How to dress a nanobody for a greasy strand with charges along it

How does a binder hold a surface that is oily and charged at once? That is the problem posed here by the GXT repeat-containing collagen-like protein from Candidatus Nanohalobium constans. The site is a face of neighboring beta strands, where leucine, isoleucine, phenylalanine and tryptophan side chains lie among lysine, arginine and glutamate. A greasy binder side chain can cover the first group but leaves the charges unanswered; a charged one risks the reverse.

The binder is a nanobody, a single antibody domain that reaches its target mainly through three loops, CDR1, CDR2 and CDR3. Structures and outcomes alike are computed, not measured: each binding effect is a prediction, scored from a modelled interface. Both chains are numbered sequentially from their first residue.

Target sequence: MKRAGNTKLVKKTSDESLSSQTILQDDNELKLSIGSEELWNFEIRVFVDCPSDGYVKNSFSGPSGSTINWAREGNKWNADSSSTRNVGQGPVGFVLKGRIKNGNSSGTLNYQWSQSTSRNDTFTVKKGSLLIAWKSG

Starting nanobody: EVQLVESGGGLVQAGGSLRLSCVASGITIGLNVVAWYRQPPGNERDWVATIYKRYTFYADSVKGRFTVSRDNAKNTLYLQMNSLEPEDTATYYCWDYDNKIWGQGTLVTVSS

Co-folded model of the target and the binder:
């Protein structure tokens, strides 16, 4: 019998900000639970408010023993990506796409981010950013 | 109060087409994550398609055959279903992620 739970998603409900921070941190909301030995495709639409010369460092973390491959849409996989400050006209940001193959431990797929270079300016991952995943095969 | 009402279901021959509608009230769906699911007879609900802003997402089984869209002026979500197969027979539901509410469903039957 086919399961109704072959997709998962989370939409960020609050802005999250940082400054003077280059160490990757888990986003407070852009995370999804991943079961033992599961294989998921995923995509995140990140909307960021930062200075026009500011760069966001991105990554993902998963449960112990998982393998994650990801890339910014249009780029080679696992690249640190950057964005420019949008002017508030709606979603301006970037898309990361990937796949997670989990090992024996259930846990969480987390979107992680920071500033690429430490700055006093505020960088904000905006509410309305969306992480969606669907099972392969 | 948020309410979702599906319509457009019916009997159609294999290879045919059908357009489903989901009229929303109590919200402006253009800002929400909204989706179509389907429940085949005797089975659990399966994800079909999701729309958020201009972004669309499809289950592998329907990609290329189904198109999700919305008309913000009519506060209505659509599912255009082409090249229908008997395996597409199900009750189709719309779902609003932001409000966690389901519609009542509309039955689609695809005959061979």

In the starting model, CDR2 lies over target Arg45, Leu130 and Ile132, while CDR3 and part of CDR1 sit near target Leu9 and Lys11. Each mutant below is built on the baseline, meaning the best design so far.

Q: Residue 57 sits in CDR2. Following p.Phe57Tyr, how does the binder compare with the baseline in its predicted binding to the target?

A: It is predicted to bind far better, so Tyr57 joins the baseline. Phe57 packs against target Leu130 and Ile132. Tyr57 keeps Ile132, adds Trp134 and Glu43, and hydrogen-bonds to Glu43 and Arg45. The likely reason is that tyrosine pairs an aromatic ring with a polar hydroxyl, which suits a spot where greasy and charged residues meet.

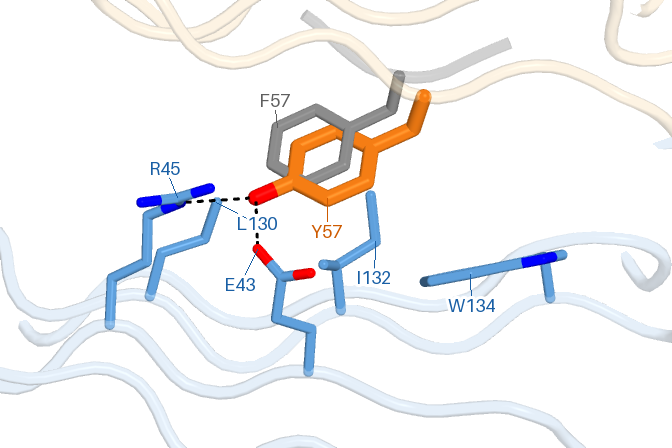
The p.Phe57Tyr swap, with the old side chain in gray, the new one in orange and target residues Glu43, Arg45, Leu130, Ile132 and Trp134 in blue. These views use one predicted model apiece and draw its polar contacts as dashes; the discussion ignores those that don't recur across predictions.

Q: Two swaps now fall in CDR1 and one in CDR2. Predict the direction in which p.Ile29Val + p.Leu31Asp + p.Tyr55Trp shifts affinity for the target.

A: Upward; affinity is predicted to rise, and all three swaps are carried forward. Tyr55 packs on target Arg45, and Trp55 covers Phe47 as well. Residue 31 bonds to Lys11 through its backbone both before and after, and residue 29 has no steady contact in either form. The broader aromatic surface of tryptophan may help, but the three swaps arrive together, so none can claim the gain.

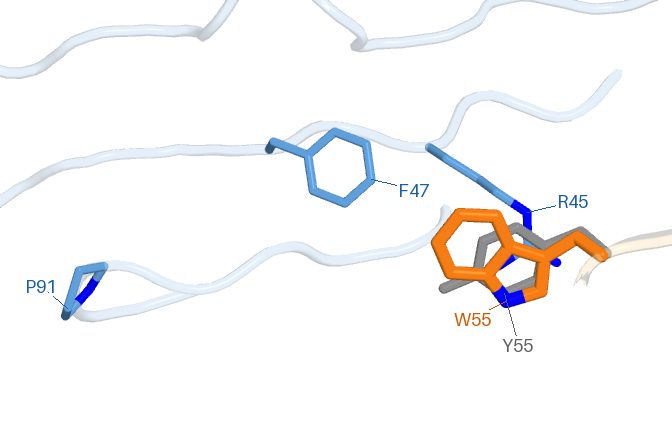
The p.Tyr55Trp swap beside target residues Arg45, Phe47 and Pro91.

Q: Back to CDR2 and residue 57. Is the p.Tyr57Glu mutant a predicted improvement over the baseline for binding the target?

A: No, it's a large predicted step backward, and Tyr57 stays. The baseline tyrosine bonds to target Glu43 and Arg45 and packs on Ile132 and Trp134. With Glu57 the model no longer settles on a trustworthy interface, so there are no new contacts to read. A plausible reason is charge: glutamate brings a negative group close to the target's own Glu43.

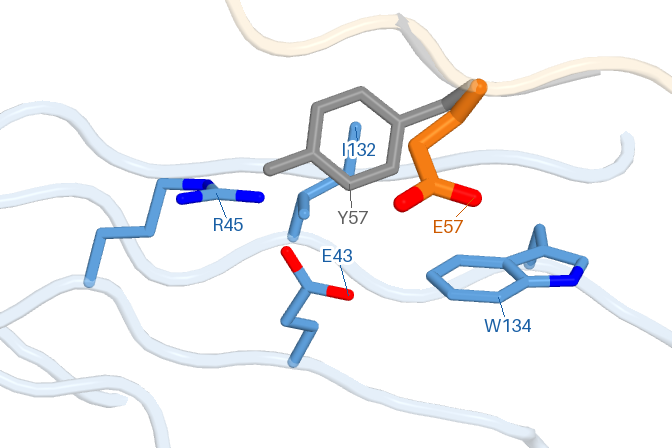
The p.Tyr57Glu swap laid onto the baseline's pose, with target residues Glu43, Arg45, Ile132 and Trp134.

Q: One CDR1 swap joins two in CDR2. Following p.Asp31Leu + p.Lys53Gln + p.Tyr57Phe, how does the binder compare with the baseline in its predicted binding?

A: It is predicted to bind far worse, and the baseline is kept. Phe57 still packs on target Glu43 and Ile132 and touches Arg45 and Leu130, but both of tyrosine's hydrogen bonds are gone. Gln53 only grazes Phe47, where Lys53 packs. Leu31 keeps the backbone bond to Lys11. Losing the hydroxyl at 57 probably hurts, though the share owed to each swap is unresolved.

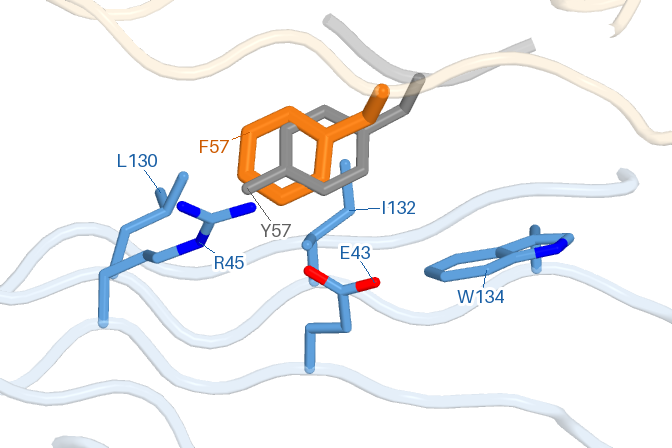
The p.Tyr57Phe swap among target residues Glu43, Arg45, Leu130, Ile132 and Trp134.

Q: Residue 32 lies in CDR1, near a target lysine. Predict the direction in which p.Asn32Asp shifts affinity for the target.

A: Neither direction; affinity is predicted to be about unchanged, and Asn32 remains. Both Asn32 and Asp32 make only slight contact with target Lys11. An acid near a lysine sounds promising, but the model shows no salt bridge between them. Elsewhere, binder Asp46 loses its salt bridge with target Arg3, while binder Tyr37 gains packing on Arg3 and Thr7.

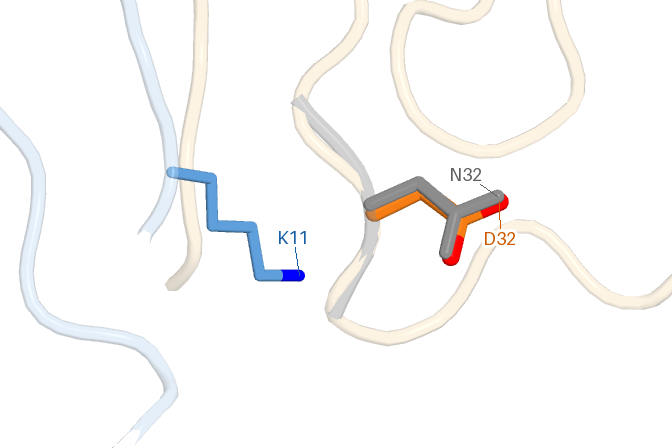
The p.Asn32Asp swap near target residue Lys11.

Q: Now one swap in CDR1 and one in CDR3. Is the p.Asn32Ser + p.Asp98Gln mutant a predicted improvement over the baseline?

A: No, it's a large predicted step backward, and neither swap is kept. Asp98 forms a salt bridge with target Lys11 in the baseline; Asn32 hardly meets that lysine. The mutant's interface is too uncertain to interpret. Glutamine carries no charge, so it cannot replace the salt bridge, which is a likely cause, although Ser32 is never tested apart from it.

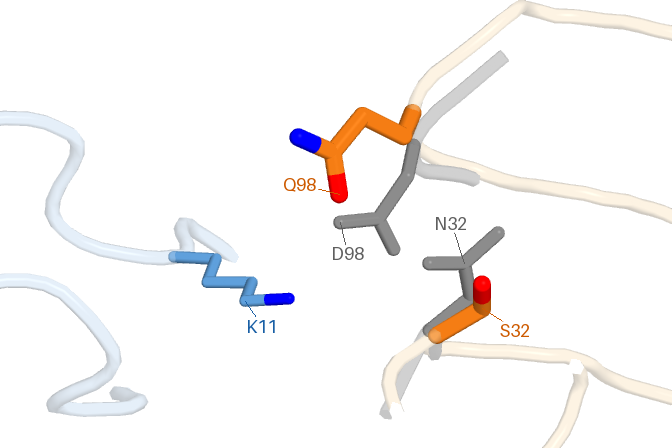
The p.Asn32Ser and p.Asp98Gln swaps laid onto the baseline's pose, with target residue Lys11.

Q: Residue 28 is near the start of CDR1. Following p.Thr28Asn, how does the binder compare with the baseline in its predicted binding?

A: It is predicted to bind comparably, so Thr28 stays. Neither side chain makes a steady contact with the target, and exchanging one small polar residue for another there would be expected to matter little. The one change noted is at a distance: binder Asp60 no longer packs on target Gly137.

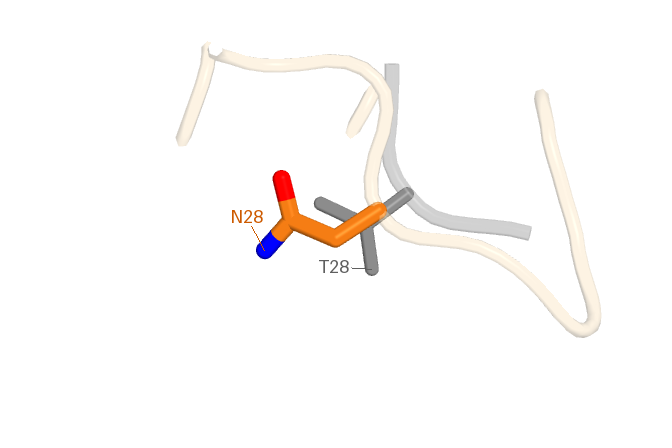
The p.Thr28Asn swap, which has no target residue close enough to be drawn.

Q: One swap in CDR2, one in CDR3. Predict the direction in which p.Trp55Asp + p.Lys100Leu shifts affinity for the target.

A: Downward; affinity is predicted to drop a long way, and the baseline is unchanged. Trp55 packs on target Arg45 and Phe47, whereas Lys100 has no steady contact to lose. The model gives no reliable placement for the mutant. Aspartate could in principle attract Arg45, but it is too small and polar to replace tryptophan's aromatic surface. That is the likelier problem, though Leu100 is not ruled out.

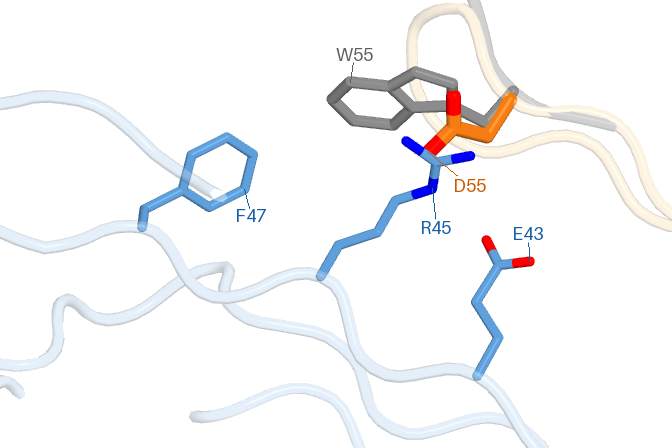
The p.Trp55Asp swap laid onto the baseline's pose, with target residues Glu43, Arg45 and Phe47.

Q: Residue 97 sits in CDR3. Is the p.Tyr97Asp mutant a predicted improvement over the baseline for binding the target?

A: No, it's a predicted step backward, and Tyr97 stays. The tyrosine packs on target Leu9 and Lys11. Asp97 merely brushes Leu9 and no longer packs on Lys11. With a single swap the effect belongs to this position: a short, charged side chain probably offers too little surface for the leucine.

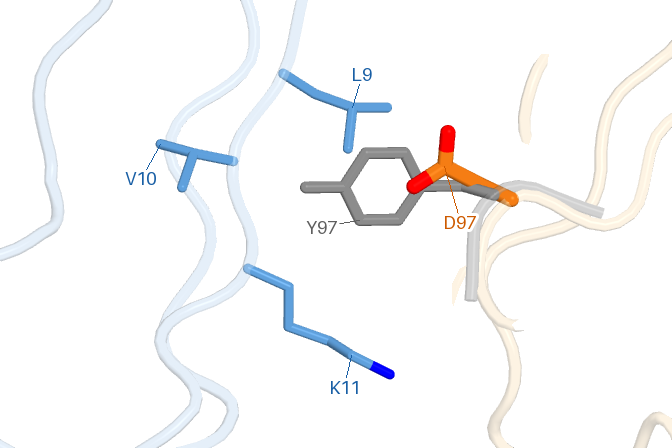
The p.Tyr97Asp swap beside target residues Leu9, Val10 and Lys11.

Q: Three swaps come next, one in CDR1 and two in CDR2. Following p.Val33Asp + p.Trp55Gln + p.Tyr58Phe, how does the binder compare with the baseline in its predicted binding?

A: It is predicted to bind far worse, and none of the three is adopted. In the baseline, Val33 packs on target Leu9, Trp55 covers Arg45 and Phe47, and Tyr58 just reaches Trp134. No dependable interface emerges for the mutant. Two greasy contacts are swapped for polar side chains, which probably explains much of the loss, but the blame cannot be divided.

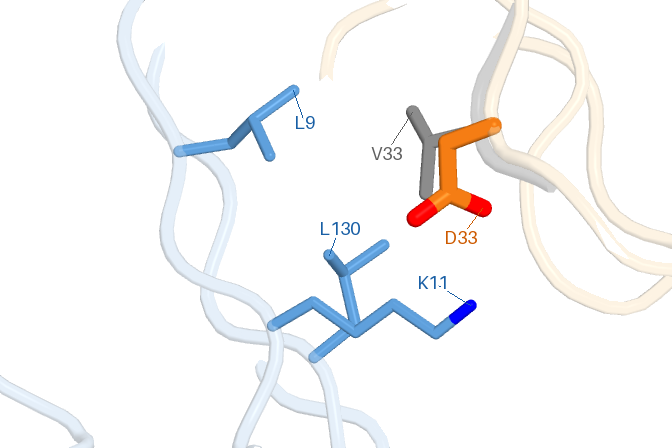
The p.Val33Asp swap laid onto the baseline's pose, with target residues Leu9, Lys11 and Leu130.

Q: Two CDR2 swaps now pair with one in CDR3. Predict the direction in which p.Lys53Gln + p.Trp55Phe + p.Asn99His shifts affinity for the target.

A: Downward; affinity is predicted to drop, and the baseline holds. Phe55 still packs on target Arg45 but not on Phe47, and Gln53 also has only a light touch on Phe47. Residue 99 has no steady contact in either form. Thinner cover over Phe47 is a reasonable suspect, with the two CDR2 swaps inseparable.

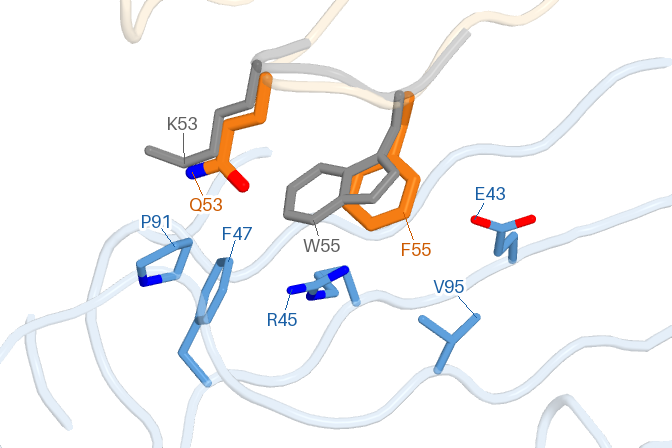
The p.Lys53Gln and p.Trp55Phe swaps near target residues Glu43, Arg45, Phe47, Pro91 and Val95.

Q: Residue 52 is in CDR2. Is the p.Tyr52Val mutant a predicted improvement over the baseline for binding the target?

A: No, it's a large predicted step backward, and Tyr52 stays. Tyr52 packs on target Lys11 and Leu130, and its side chain hydrogen-bonds to the backbone of Gly128. With Val52 the model finds no interface it can trust. Valine is smaller and has no polar group, so it cannot make that hydrogen bond, a likely reason for the fall.

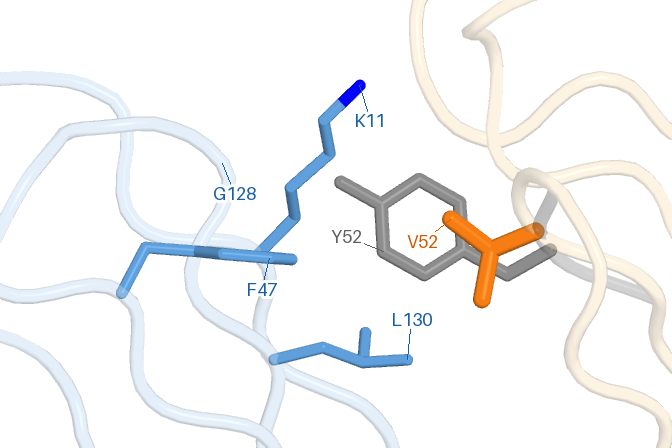
The p.Tyr52Val swap beside target residues Lys11, Phe47, Gly128 and Leu130.

Q: One CDR1 swap and two CDR2 swaps are combined. Following p.Val29Leu + p.Trp55Phe + p.Tyr57Phe, how does the binder compare with the baseline in its predicted binding?

A: It is predicted to bind worse, so the baseline stands. Phe55 keeps its packing on target Arg45 and Phe47. Phe57 packs on Glu43, Leu130 and Ile132 but loses the hydrogen bonds to Glu43 and Arg45. Residue 29 again touches nothing steadily. The missing hydroxyl at 57 fits the drop, though the backbone bond from binder Asp31 to Lys11 disappears too.

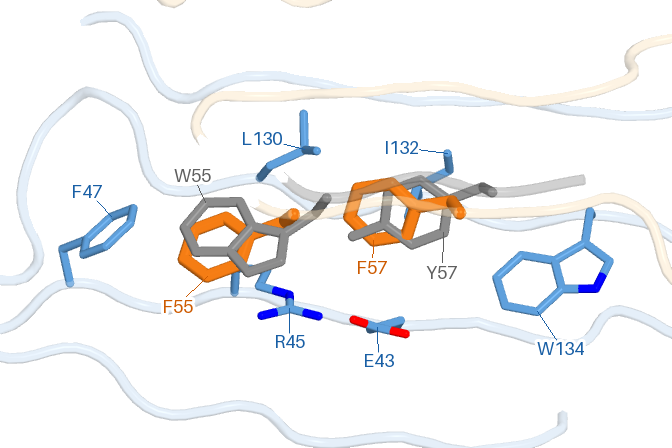
The p.Trp55Phe and p.Tyr57Phe swaps among target residues Glu43, Arg45, Phe47, Leu130, Ile132 and Trp134.

Q: One swap in CDR1, one in CDR2. Predict the direction in which p.Val34Leu + p.Lys53Phe shifts affinity for the target.

A: Upward; affinity is predicted to rise, and both swaps enter the baseline. Lys53 already packs on target Phe47, and Phe53 does the same with an aromatic ring. Residue 34 has no steady target contact before or after. Ring against ring is a natural match for Phe47, so Phe53 may be the helpful part, but Leu34 is not tested separately.

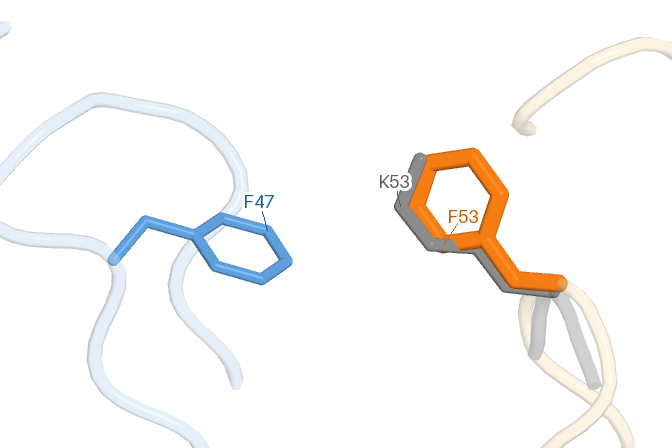
The p.Lys53Phe swap beside target residue Phe47.

Q: Two CDR2 swaps meet one in CDR3. Is the p.Tyr52Leu + p.Tyr58Arg + p.Tyr97Glu mutant a predicted improvement over the baseline?

A: No, it's a large predicted step backward, and all three tyrosines stay. Tyr52 packs on target Lys11 and Leu130 and bonds to the Gly128 backbone; Tyr97 packs on Leu9 and Lys11; Tyr58 has no steady contact. The mutant's interface cannot be read with confidence. Losing two aromatic contacts at once probably costs a great deal, but their shares are unknown.

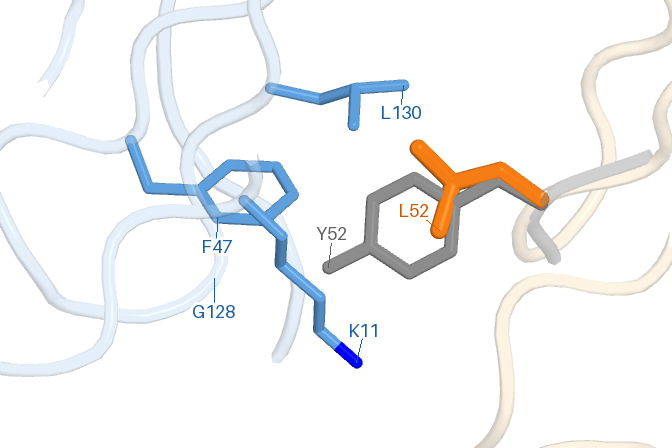
The p.Tyr52Leu swap laid onto the baseline's pose, with target residues Lys11, Phe47, Gly128 and Leu130.

Q: This time there is one swap in each of the three CDRs. Following p.Val33Leu + p.Tyr57Lys + p.Tyr97Trp, how does the binder compare with the baseline in its predicted binding?

A: It is predicted to bind far worse, and the baseline is retained. Val33 and Tyr97 both pack on target Leu9, and Tyr57 links Glu43, Arg45, Ile132 and Trp134. The model is unsure where the mutant sits. Lys57 might attract Glu43, yet it places a positive charge near Arg45, a possible cause. Leu33 and Trp97 cannot be judged from this combination.

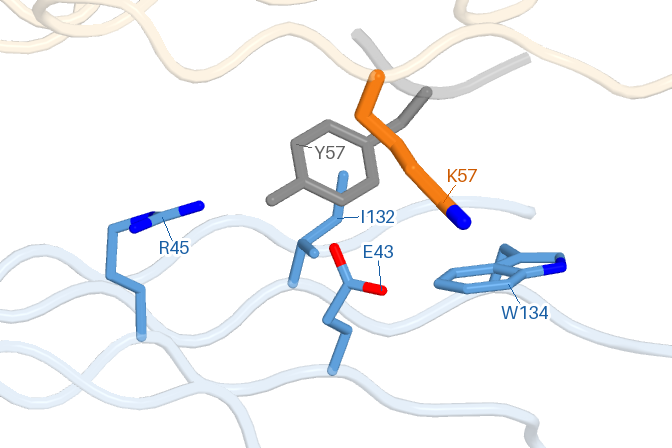
The p.Tyr57Lys swap near target residues Glu43, Arg45, Ile132 and Trp134.

Q: Residue 57 in CDR2 is changed alone once more. Predict the direction in which p.Tyr57Asn shifts affinity for the target.

A: Downward; affinity is predicted to drop, and Tyr57 remains. Asn57 keeps a hydrogen bond to target Glu43 and still packs on Ile132 and Trp134, but the bond to Arg45 is lost. So is the backbone bond from binder Asp31 to Lys11. Asparagine is polar but has no aromatic ring, which suggests that polarity alone is not enough here.

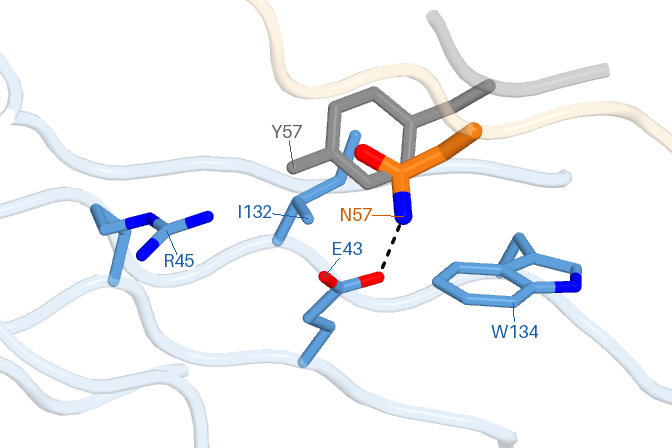
The p.Tyr57Asn swap among target residues Glu43, Arg45, Ile132 and Trp134.

Q: One swap in CDR2 goes with one in CDR3. Is the p.Tyr57Met + p.Tyr97Val mutant a predicted improvement over the baseline for binding the target?

A: No, it's a large predicted step backward, and both tyrosines stay. Tyr57 supplies the bonds to target Glu43 and Arg45, and Tyr97 the packing on Leu9 and Lys11. No clear interface is modelled for the mutant. Methionine and valine are greasy but lack both ring and hydroxyl, a likely weakness, though which swap costs more is unknown.

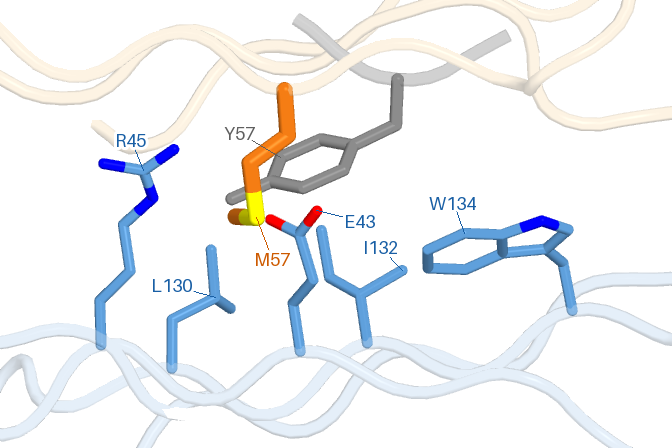
The p.Tyr57Met swap among target residues Glu43, Arg45, Leu130, Ile132 and Trp134.

The overall best is therefore the baseline that gained p.Val34Leu + p.Lys53Phe, on top of p.Phe57Tyr and p.Ile29Val + p.Leu31Asp + p.Tyr55Trp. It is predicted to bind far better than the starting nanobody.

Final nanobody: EVQLVESGGGLVQAGGSLRLSCVASGITVGDNVLAWYRQPPGNERDWVATIYFRWTYYADSVKGRFTVSRDNAKNTLYLQMNSLEPEDTATYYCWDYDNKIWGQGTLVTVSS

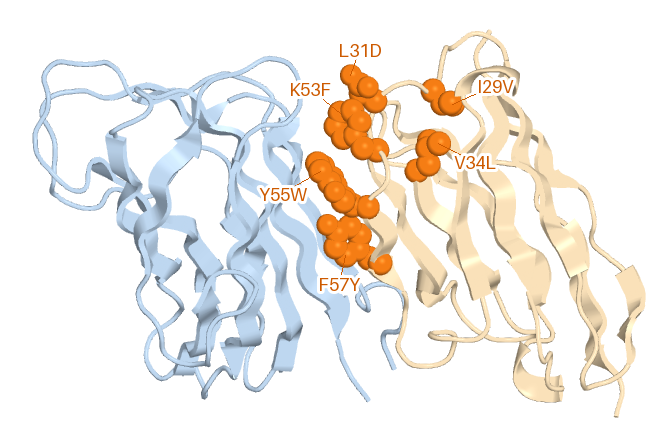
The whole final complex, with the target in pale blue, the binder in pale orange and the side chains that differ from the start as orange spheres.

What does this target want from a binder? The predictions favor aromatic side chains that also carry a polar group where charges are near. Position 57 is the clearest case: it wants tyrosine, to pack on Ile132 and Trp134 while bonding to Glu43 and Arg45. Phenylalanine lacks the bonds, asparagine lacks the ring, and glutamate fares far worse. Position 52 also favors tyrosine, for Lys11, Leu130 and the Gly128 backbone; valine there is predicted to be very costly. Position 97 favors tyrosine over aspartate against Leu9 and Lys11, while tryptophan there remains untested on its own.

Other lessons are more tentative, because the swaps came in groups. Tryptophan at 55 and phenylalanine at 53 look suited to covering Phe47, with Arg45 also under residue 55. Aspartate at 98 appears worth keeping for its salt bridge with Lys11, and valine at 33 for its packing on Leu9. Positions 28 and 32 tolerate the single swaps tried, so they offer little leverage.

What the predictions advise against is trading the central aromatics for small, purely greasy or charged side chains. An opposite charge near Lys11 or Arg45 is no guarantee of a gain; it has to come without giving up the surface that covers the greasy strands.